The target is a fibrinogen alpha/beta/gamma chain coiled-coil domain from Penicillium roqueforti. Its site is a long, mostly helical surface, addressed here by an 80-residue minibinder with two helices. All structures and binding effects below are computed predictions, not laboratory measurements.

Target sequence: MRQALSPDPVVFNDSHQAWANSEGTTLLETLKTLSQAVKDLQKRADTQGQDIQDTNKSLKDTQKQPEDTQKTLEEAQNTLENTQIDLEEAQKGLIKYERTFDAHTIEYN

Starting binder, the first running best: MSEEEKLKKIDEVIELNEELAKLSKENAKLAGKIAEAYDEAIETGDPEKVRPRIRRLKRRLRRNAEKQEKILEKIRERLR

Backbone model:
Amino acid sequence: MRQALSPDPVVFNDSHQAWANSEGTTLLETLKTLSQAVKDLQKRADTQGQDIQDTNKSLKDTQKQPEDTQKTLEEAQNTLENTQIDLEEAQKGLIKYERTFDAHTIEYN
Amino acid sequence: MSEEEKLKKIDEVIELNEELAKLSKENAKLAGKIAEAYDEAIETGDPEKVRPRIRRLKRRLRRNAEKQEKILEKIRERLR
Repeated sequence: MRQALSPDPVVFNDSHQAWANSEGTTLLETLKTLSQAVKDLQKRADTQGQDIQDTNKSLKDTQKQPEDTQKTLEEAQNTLENTQIDLEEAQKGLIKYERTFDAHTIEYN
Repeated sequence: MSEEEKLKKIDEVIELNEELAKLSKENAKLAGKIAEAYDEAIETGDPEKVRPRIRRLKRRLRRNAEKQEKILEKIRERLR
């Protein structure tokens, strides 16, 4: 068994008895999906923060040379709106998996 | 709009953006904690242990998203 050559695959200890029946297996798959999706959300939120900081650098540079101030403000607004939309769509993609997790009860022996 | 008014708008947007960026970085931290909670549920076989923590973290994310929406509206008003 050879690990993929891609960076840092997620490896879980998923042999616990809680995952042994069909309801447990479904919940396990849901938790794995949620974990990865939320890690992607984490990366997108961090990127959003960086994009906003980069926009501020452009706005500060414009203050030194104000000729295109209105254009720069409009571009900053478009960047912020697009970034927020992207984050919202990523969060909506989680909803069905979150509902599955919230609805499941794991039977213990 | 005068050049002085445009420069003042830029200052206001910069301050609003600093608040947005801070909230975005906080949201990344909260998402990381949620992912850790899901990973803990997988490793321990005990998802019920993590449900209250996940609910609290998701509530904080919702509050931050609401704050970010209000900040974006303020920016729209400055740029109208």

Glu3Trp/Arg51Trp/Leu79Tyr is predicted to be neutral for binding. In helix 1, Trp3 adds target Thr69 to an existing contact with Pro66. In helix 2, Trp51 gives up arginine's hydrogen bonds to the backbone of target Phe101 and His104 and lies against Leu31 and Phe101, while Tyr79 keeps target Leu73 but loses Gln77. Binder Tyr38 and Ile54 also lose target Phe101, so gains and losses may cancel. The edits are dropped.

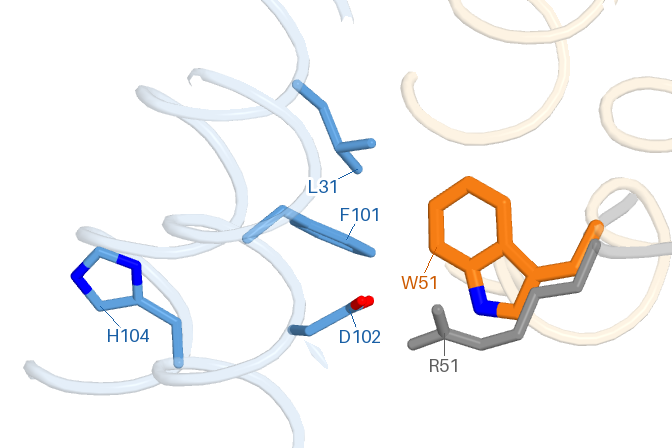
Arg51Trp near target Leu31, Phe101, Asp102 and His104, with the old side chain gray, the new one orange and target residues blue. Throughout, dashed lines are the polar contacts of just the one model drawn; the discussion ignores those that don't recur across predictions.

For Glu3Lys/Lys6Arg/Ala28Ile, the model sees no real effect. All three sit in helix 1. Lys3 lets go of target Pro66, and Arg6 rests on target Thr69 as lysine did. Ile28 keeps alanine's contacts with target Gln42, Ala45 and Asp46 and adds a backbone hydrogen bond to Gln42, but binder Ala21 and Ser24 lose packing nearby. The starting design stays.

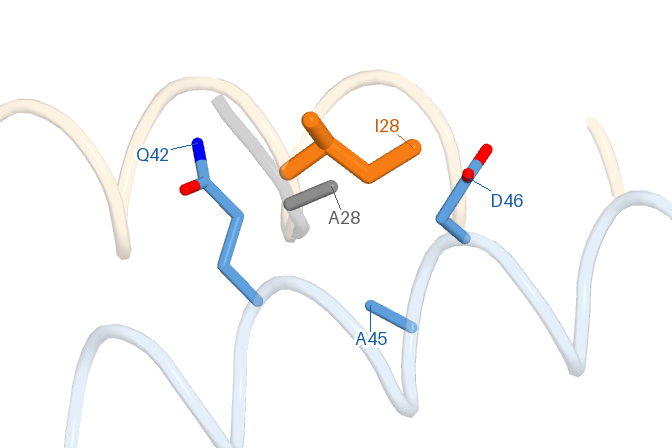
Ala28Ile with target Gln42, Ala45 and Asp46.

The Arg76Tyr change seems to do little to predicted binding. Near the end of helix 2, it trades a salt bridge with target Glu81 for packing against Gln77. An exposed ion pair is often worth little, which may be why a ring can stand in for it. Arg76 is retained.

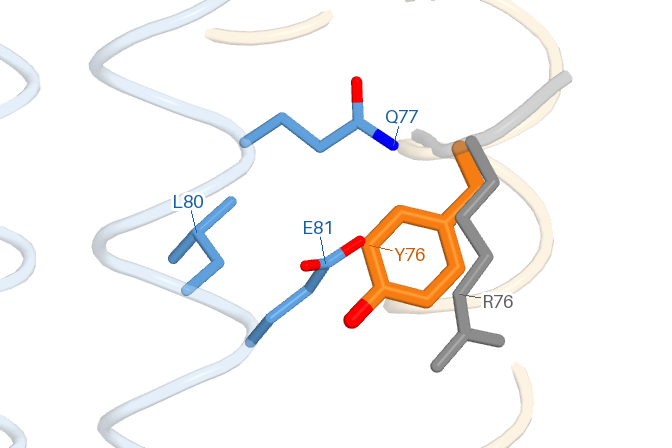
Arg76Tyr with target Gln77, Leu80 and Glu81.

Modelling Lys58Ile suggests better binding. The lysine in helix 2 forms a salt bridge with target Glu98, whereas isoleucine packs against both Glu98 and Leu94. Binder Arg55 now pairs with target Glu98 and Asp102, though Glu3 and Ile10 lose some contacts at the far end. The likely benefit is that a hydrophobic side chain covers the leucine while a neighbor takes over the charge pairing. This mutant becomes the running best.

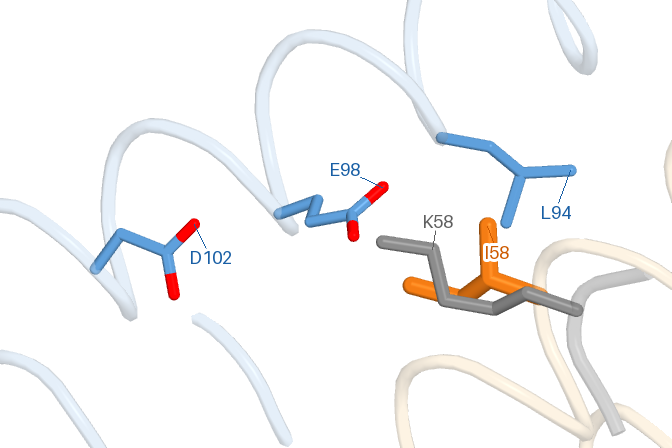
Lys58Ile with target Leu94, Glu98 and Asp102.

With Glu66Ala, predicted binding is about level with the running best. This helix 2 position only grazes target Gln91 with either side chain, so there is probably little to lose by trimming it. Glu66 stays.

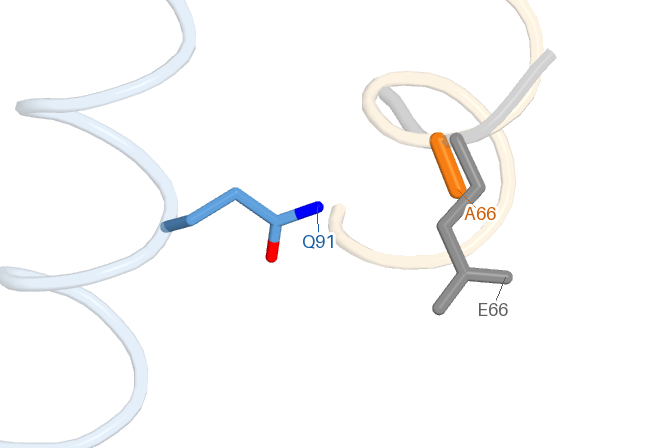
Glu66Ala with target Gln91.

Leu61Ile gets a neutral call from the model. Both isomers reach target Leu94 from helix 2, so moving the branch point preserves the hydrophobic contact. A few contacts elsewhere lapse, including binder Arg62 against that same leucine, at no clear cost. The edit is set aside.

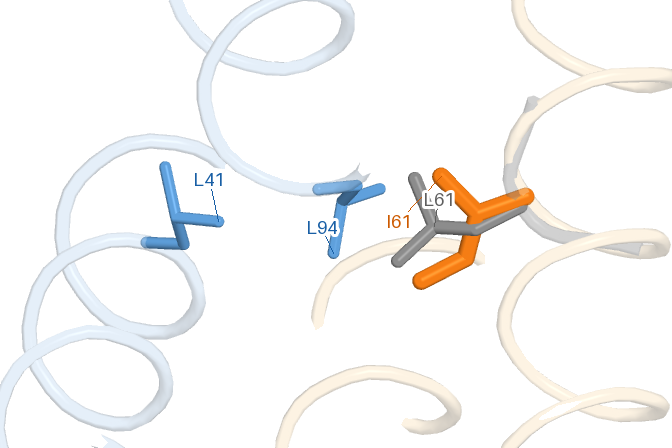
Leu61Ile with target Leu41 and Leu94.

For Ala28Leu, the predicted effect is strongly unfavorable. Alanine sits against target Ala45 and Asp46. Leucine loses Ala45 and gains packing and a backbone hydrogen bond with Gln42, while binder Ser24 stops packing on target Gln48. Bulk alone is an incomplete explanation, since isoleucine was tolerated here, albeit with other edits and on the starting design. Isoleucine kept the Ala45 contact, so side-chain shape may matter. Ala28 stays.

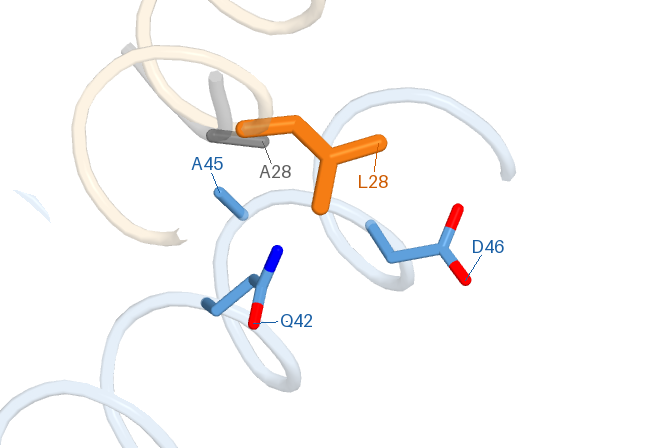
Ala28Leu with target Gln42, Ala45 and Asp46.

The Pro47Glu change seems to hurt predicted binding. At the start of helix 2, proline touches target Leu27, Phe101 and Thr105, and glutamate loses the threonine. Placing a charge against nonpolar side chains is plausibly costly, and proline's rigidity may also help set the start of the helix. The mutant is discarded.

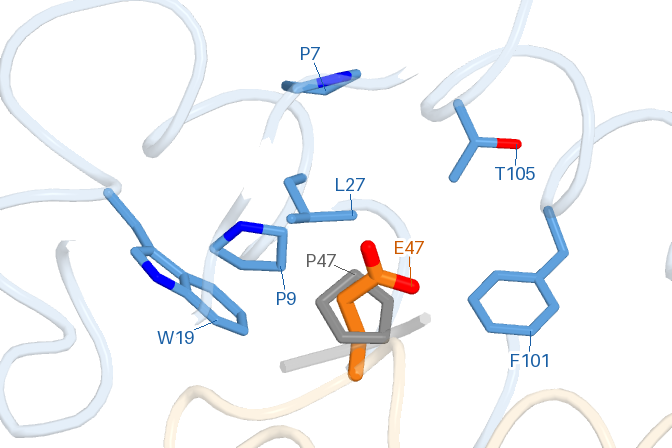
Pro47Glu with target Pro7, Pro9, Trp19, Leu27, Phe101 and Thr105.

Modelling Ala35Leu suggests much poorer binding. In helix 1, alanine touches target Lys39, and leucine extends this to Ser35 and Val38. However, binder Ala28 comes away from target Ala45 and Asp46, and binder Glu18 loses its salt bridge with target Lys60. The larger residue may wedge the helices apart, gaining contacts locally while spoiling the fit farther along. Alanine is kept.

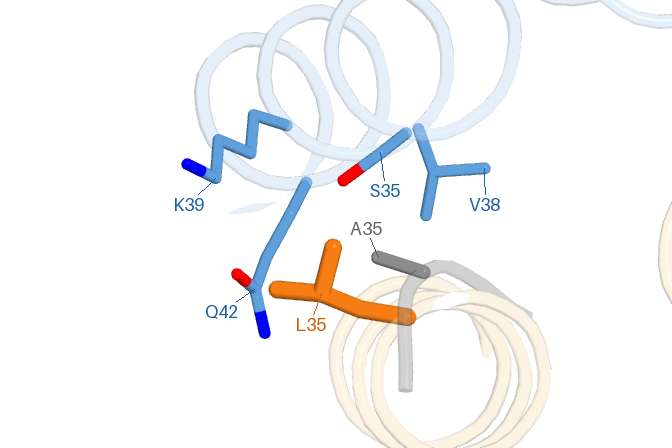
Ala35Leu with target Ser35, Val38, Lys39 and Gln42.

With Ile10His, predicted binding is weaker than for the running best. Histidine keeps this helix 1 position's contact with target Leu59 and adds Thr69, but the binder shifts on the target. Binder Leu7, Leu20 and Tyr38 lose their packing with target Gln63, Ile52 and Phe101, respectively. A flat, polar ring is probably a poorer partner for leucine than an aliphatic side chain is. Ile10 stays.

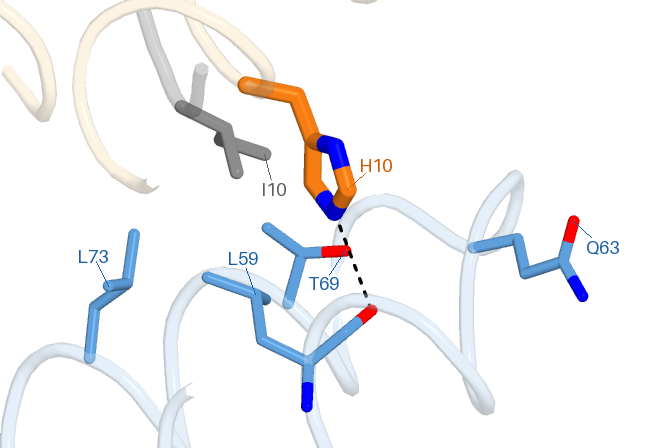
Ile10His with target Leu59, Gln63, Thr69 and Leu73.

Arg62Ala comes out unfavorable in the prediction. From helix 2, arginine hydrogen-bonds to target Gln91 and lies across Gln91, Leu94 and Ile95, while alanine makes no lasting contact. Arginine offers a long hydrocarbon stem as well as a polar tip, and losing both likely explains the drop. The edit is rejected.

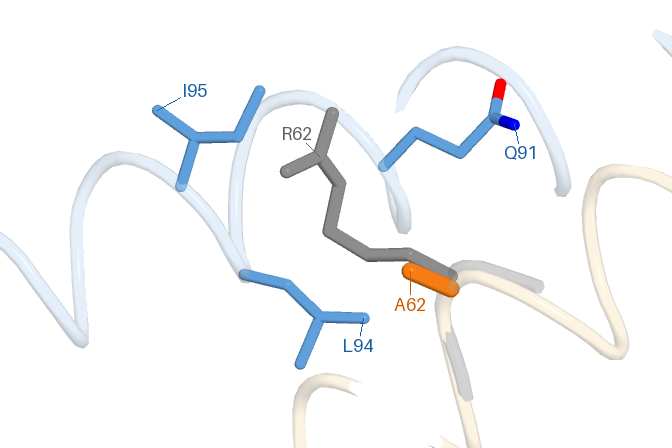
Arg62Ala with target Gln91, Leu94 and Ile95.

For Glu66Gln, the computed effect is negligible. Glutamine brushes target Gln91 just as glutamate does. Together with the alanine mutant, this suggests that neither the charge nor the length of this side chain matters much. The running best is unchanged.

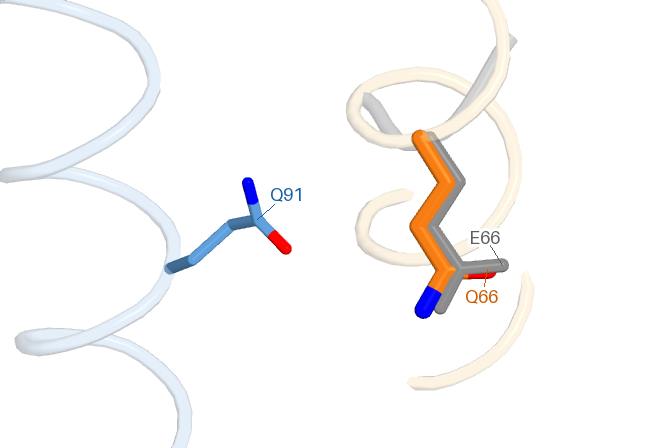
Glu66Gln with target Gln91.

The Tyr38Phe/Ala65Ser/Leu72Gln combination seems to hurt predicted binding. In helix 1, Phe38 keeps tyrosine's contacts with target Leu34, Ser35, Val38 and Phe101 and adds Leu31. In helix 2, Ser65 replaces packing on target Gln91 with a hydrogen bond, and Gln72 keeps target Leu80 but loses Thr83 and Gln84. Making helix 2's contact face more polar is a plausible cause, but no single edit can be blamed. None is kept.

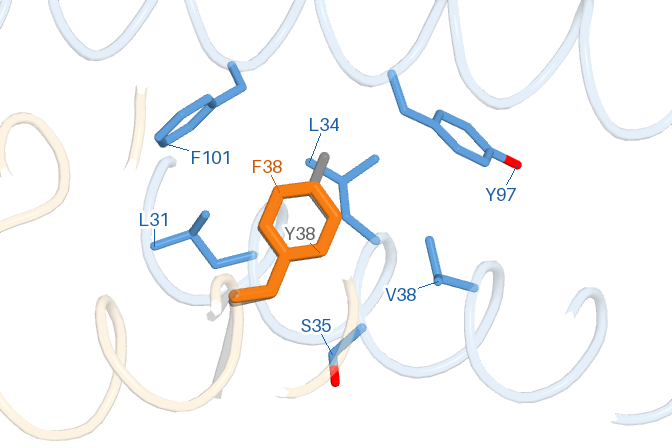
Tyr38Phe with target Leu31, Leu34, Ser35, Val38, Tyr97 and Phe101.

Modelling Lys6Leu/Leu61Met/Leu72Ile suggests better binding. Leu6 lightly touches target Thr69 and Leu73, where lysine had no persistent contact. The flexible Met61 reaches target Leu41 as well as Leu94, and Ile72 meets the same target residues as leucine: Leu80, Thr83 and Gln84. Binder Arg76 also regains its salt bridge with target Glu81. Better hydrophobic fit may be responsible, though the credit cannot be divided. All three edits enter the running best.

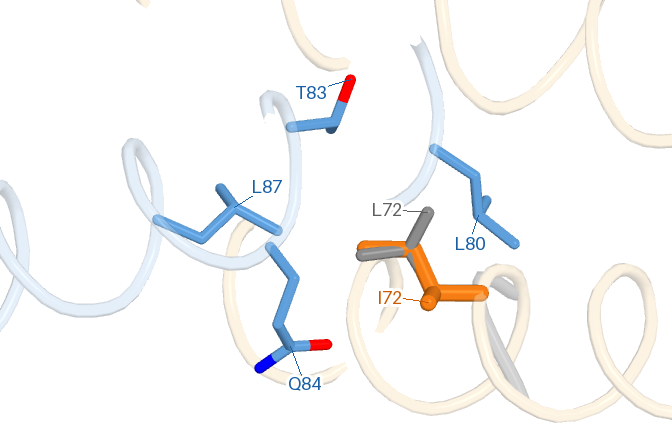
Leu72Ile with target Leu80, Thr83, Gln84 and Leu87.

With Ala65Ile, predicted binding improves on the running best. Alanine reaches only target Gln91, while isoleucine also covers Leu87 and Ala90, and binder Arg62 picks up packing on target Gln91. This part of helix 2 appears to have spare room beside a nonpolar patch, which a branched side chain can fill. The edit is carried forward.

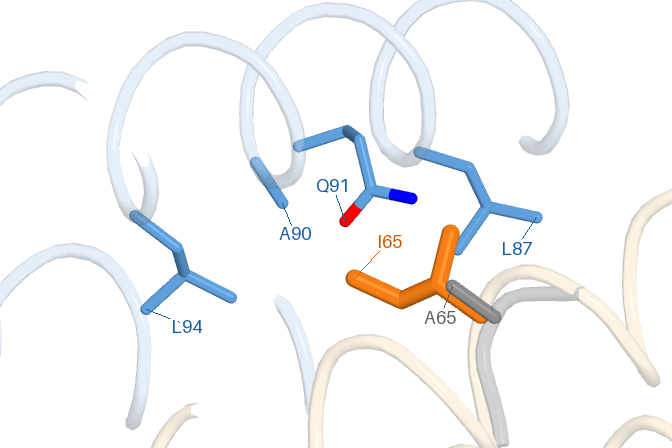
Ala65Ile with target Leu87, Ala90, Gln91 and Leu94.

Leu7Ile is predicted to be neutral. Early in helix 1, isoleucine keeps the backbone hydrogen bond to target Gln63 but loses leucine's packing against it, suggesting that the packing contributes little. Leu7 stays.

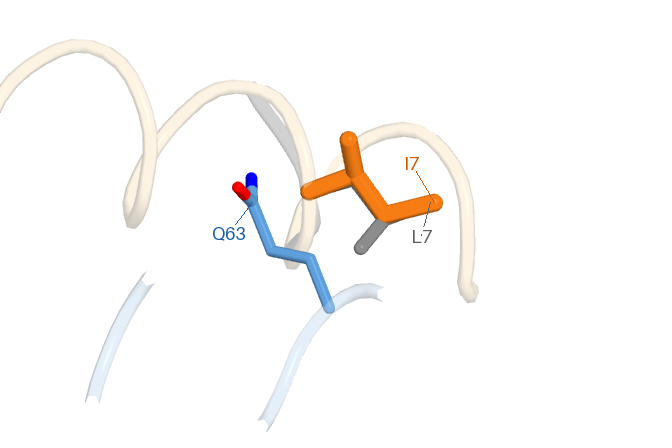
Leu7Ile with target Gln63.

The best design overall carries Lys6Leu/Lys58Ile/Leu61Met/Ala65Ile/Leu72Ile. It is predicted to bind far better than the starting design, and its interface is modelled with confidence.

Final binder: MSEEELLKKIDEVIELNEELAKLSKENAKLAGKIAEAYDEAIETGDPEKVRPRIRRLIRRMRRNIEKQEKIIEKIRERLR

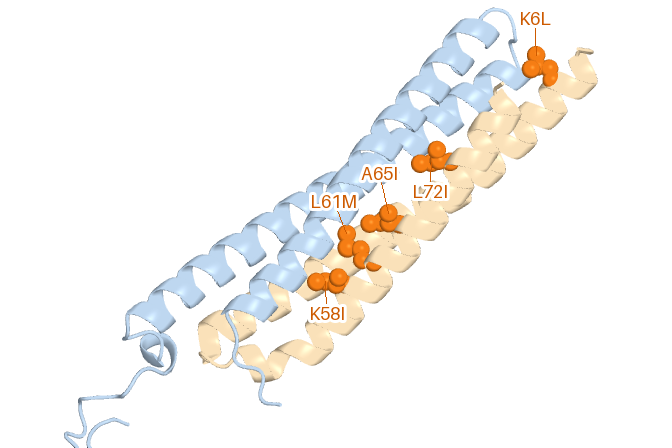
The whole final complex, with the target pale blue, the binder pale orange and side chains that differ from the start as orange spheres.

Against this target, the predictions favor a hydrophobic stripe on binder helix 2, facing the target from Leu80 to Glu98. The clearest support is for isoleucine at binder positions 58 and 65, while Met61 and Ile72 are supported only as part of a group with Leu6. They also favor keeping binder Arg62, long enough to lie across target Gln91, Leu94 and Ile95, and Pro47 against target Phe101. Binder Arg55 supplies the charge pairing with target Glu98 and Asp102.

On helix 1, the predictions favor an aliphatic residue at binder position 10, facing target Leu59, and alanine at 28 and 35, where the helices appear to run close. Binder Ile14, Asn17, Lys25, Asp39 and Ile42 also line the interface, but were never varied. Binder positions 7, 66 and 76 tolerate the substitutions tried. The edits to avoid, by these predictions, are leucine at 28 or 35, histidine at 10, glutamate at 47 and shortening Arg62 to alanine, with more tentative evidence against polar residues at 65 and 72. Added bulk looks useful where it covers nonpolar target surface without disturbing the fit elsewhere.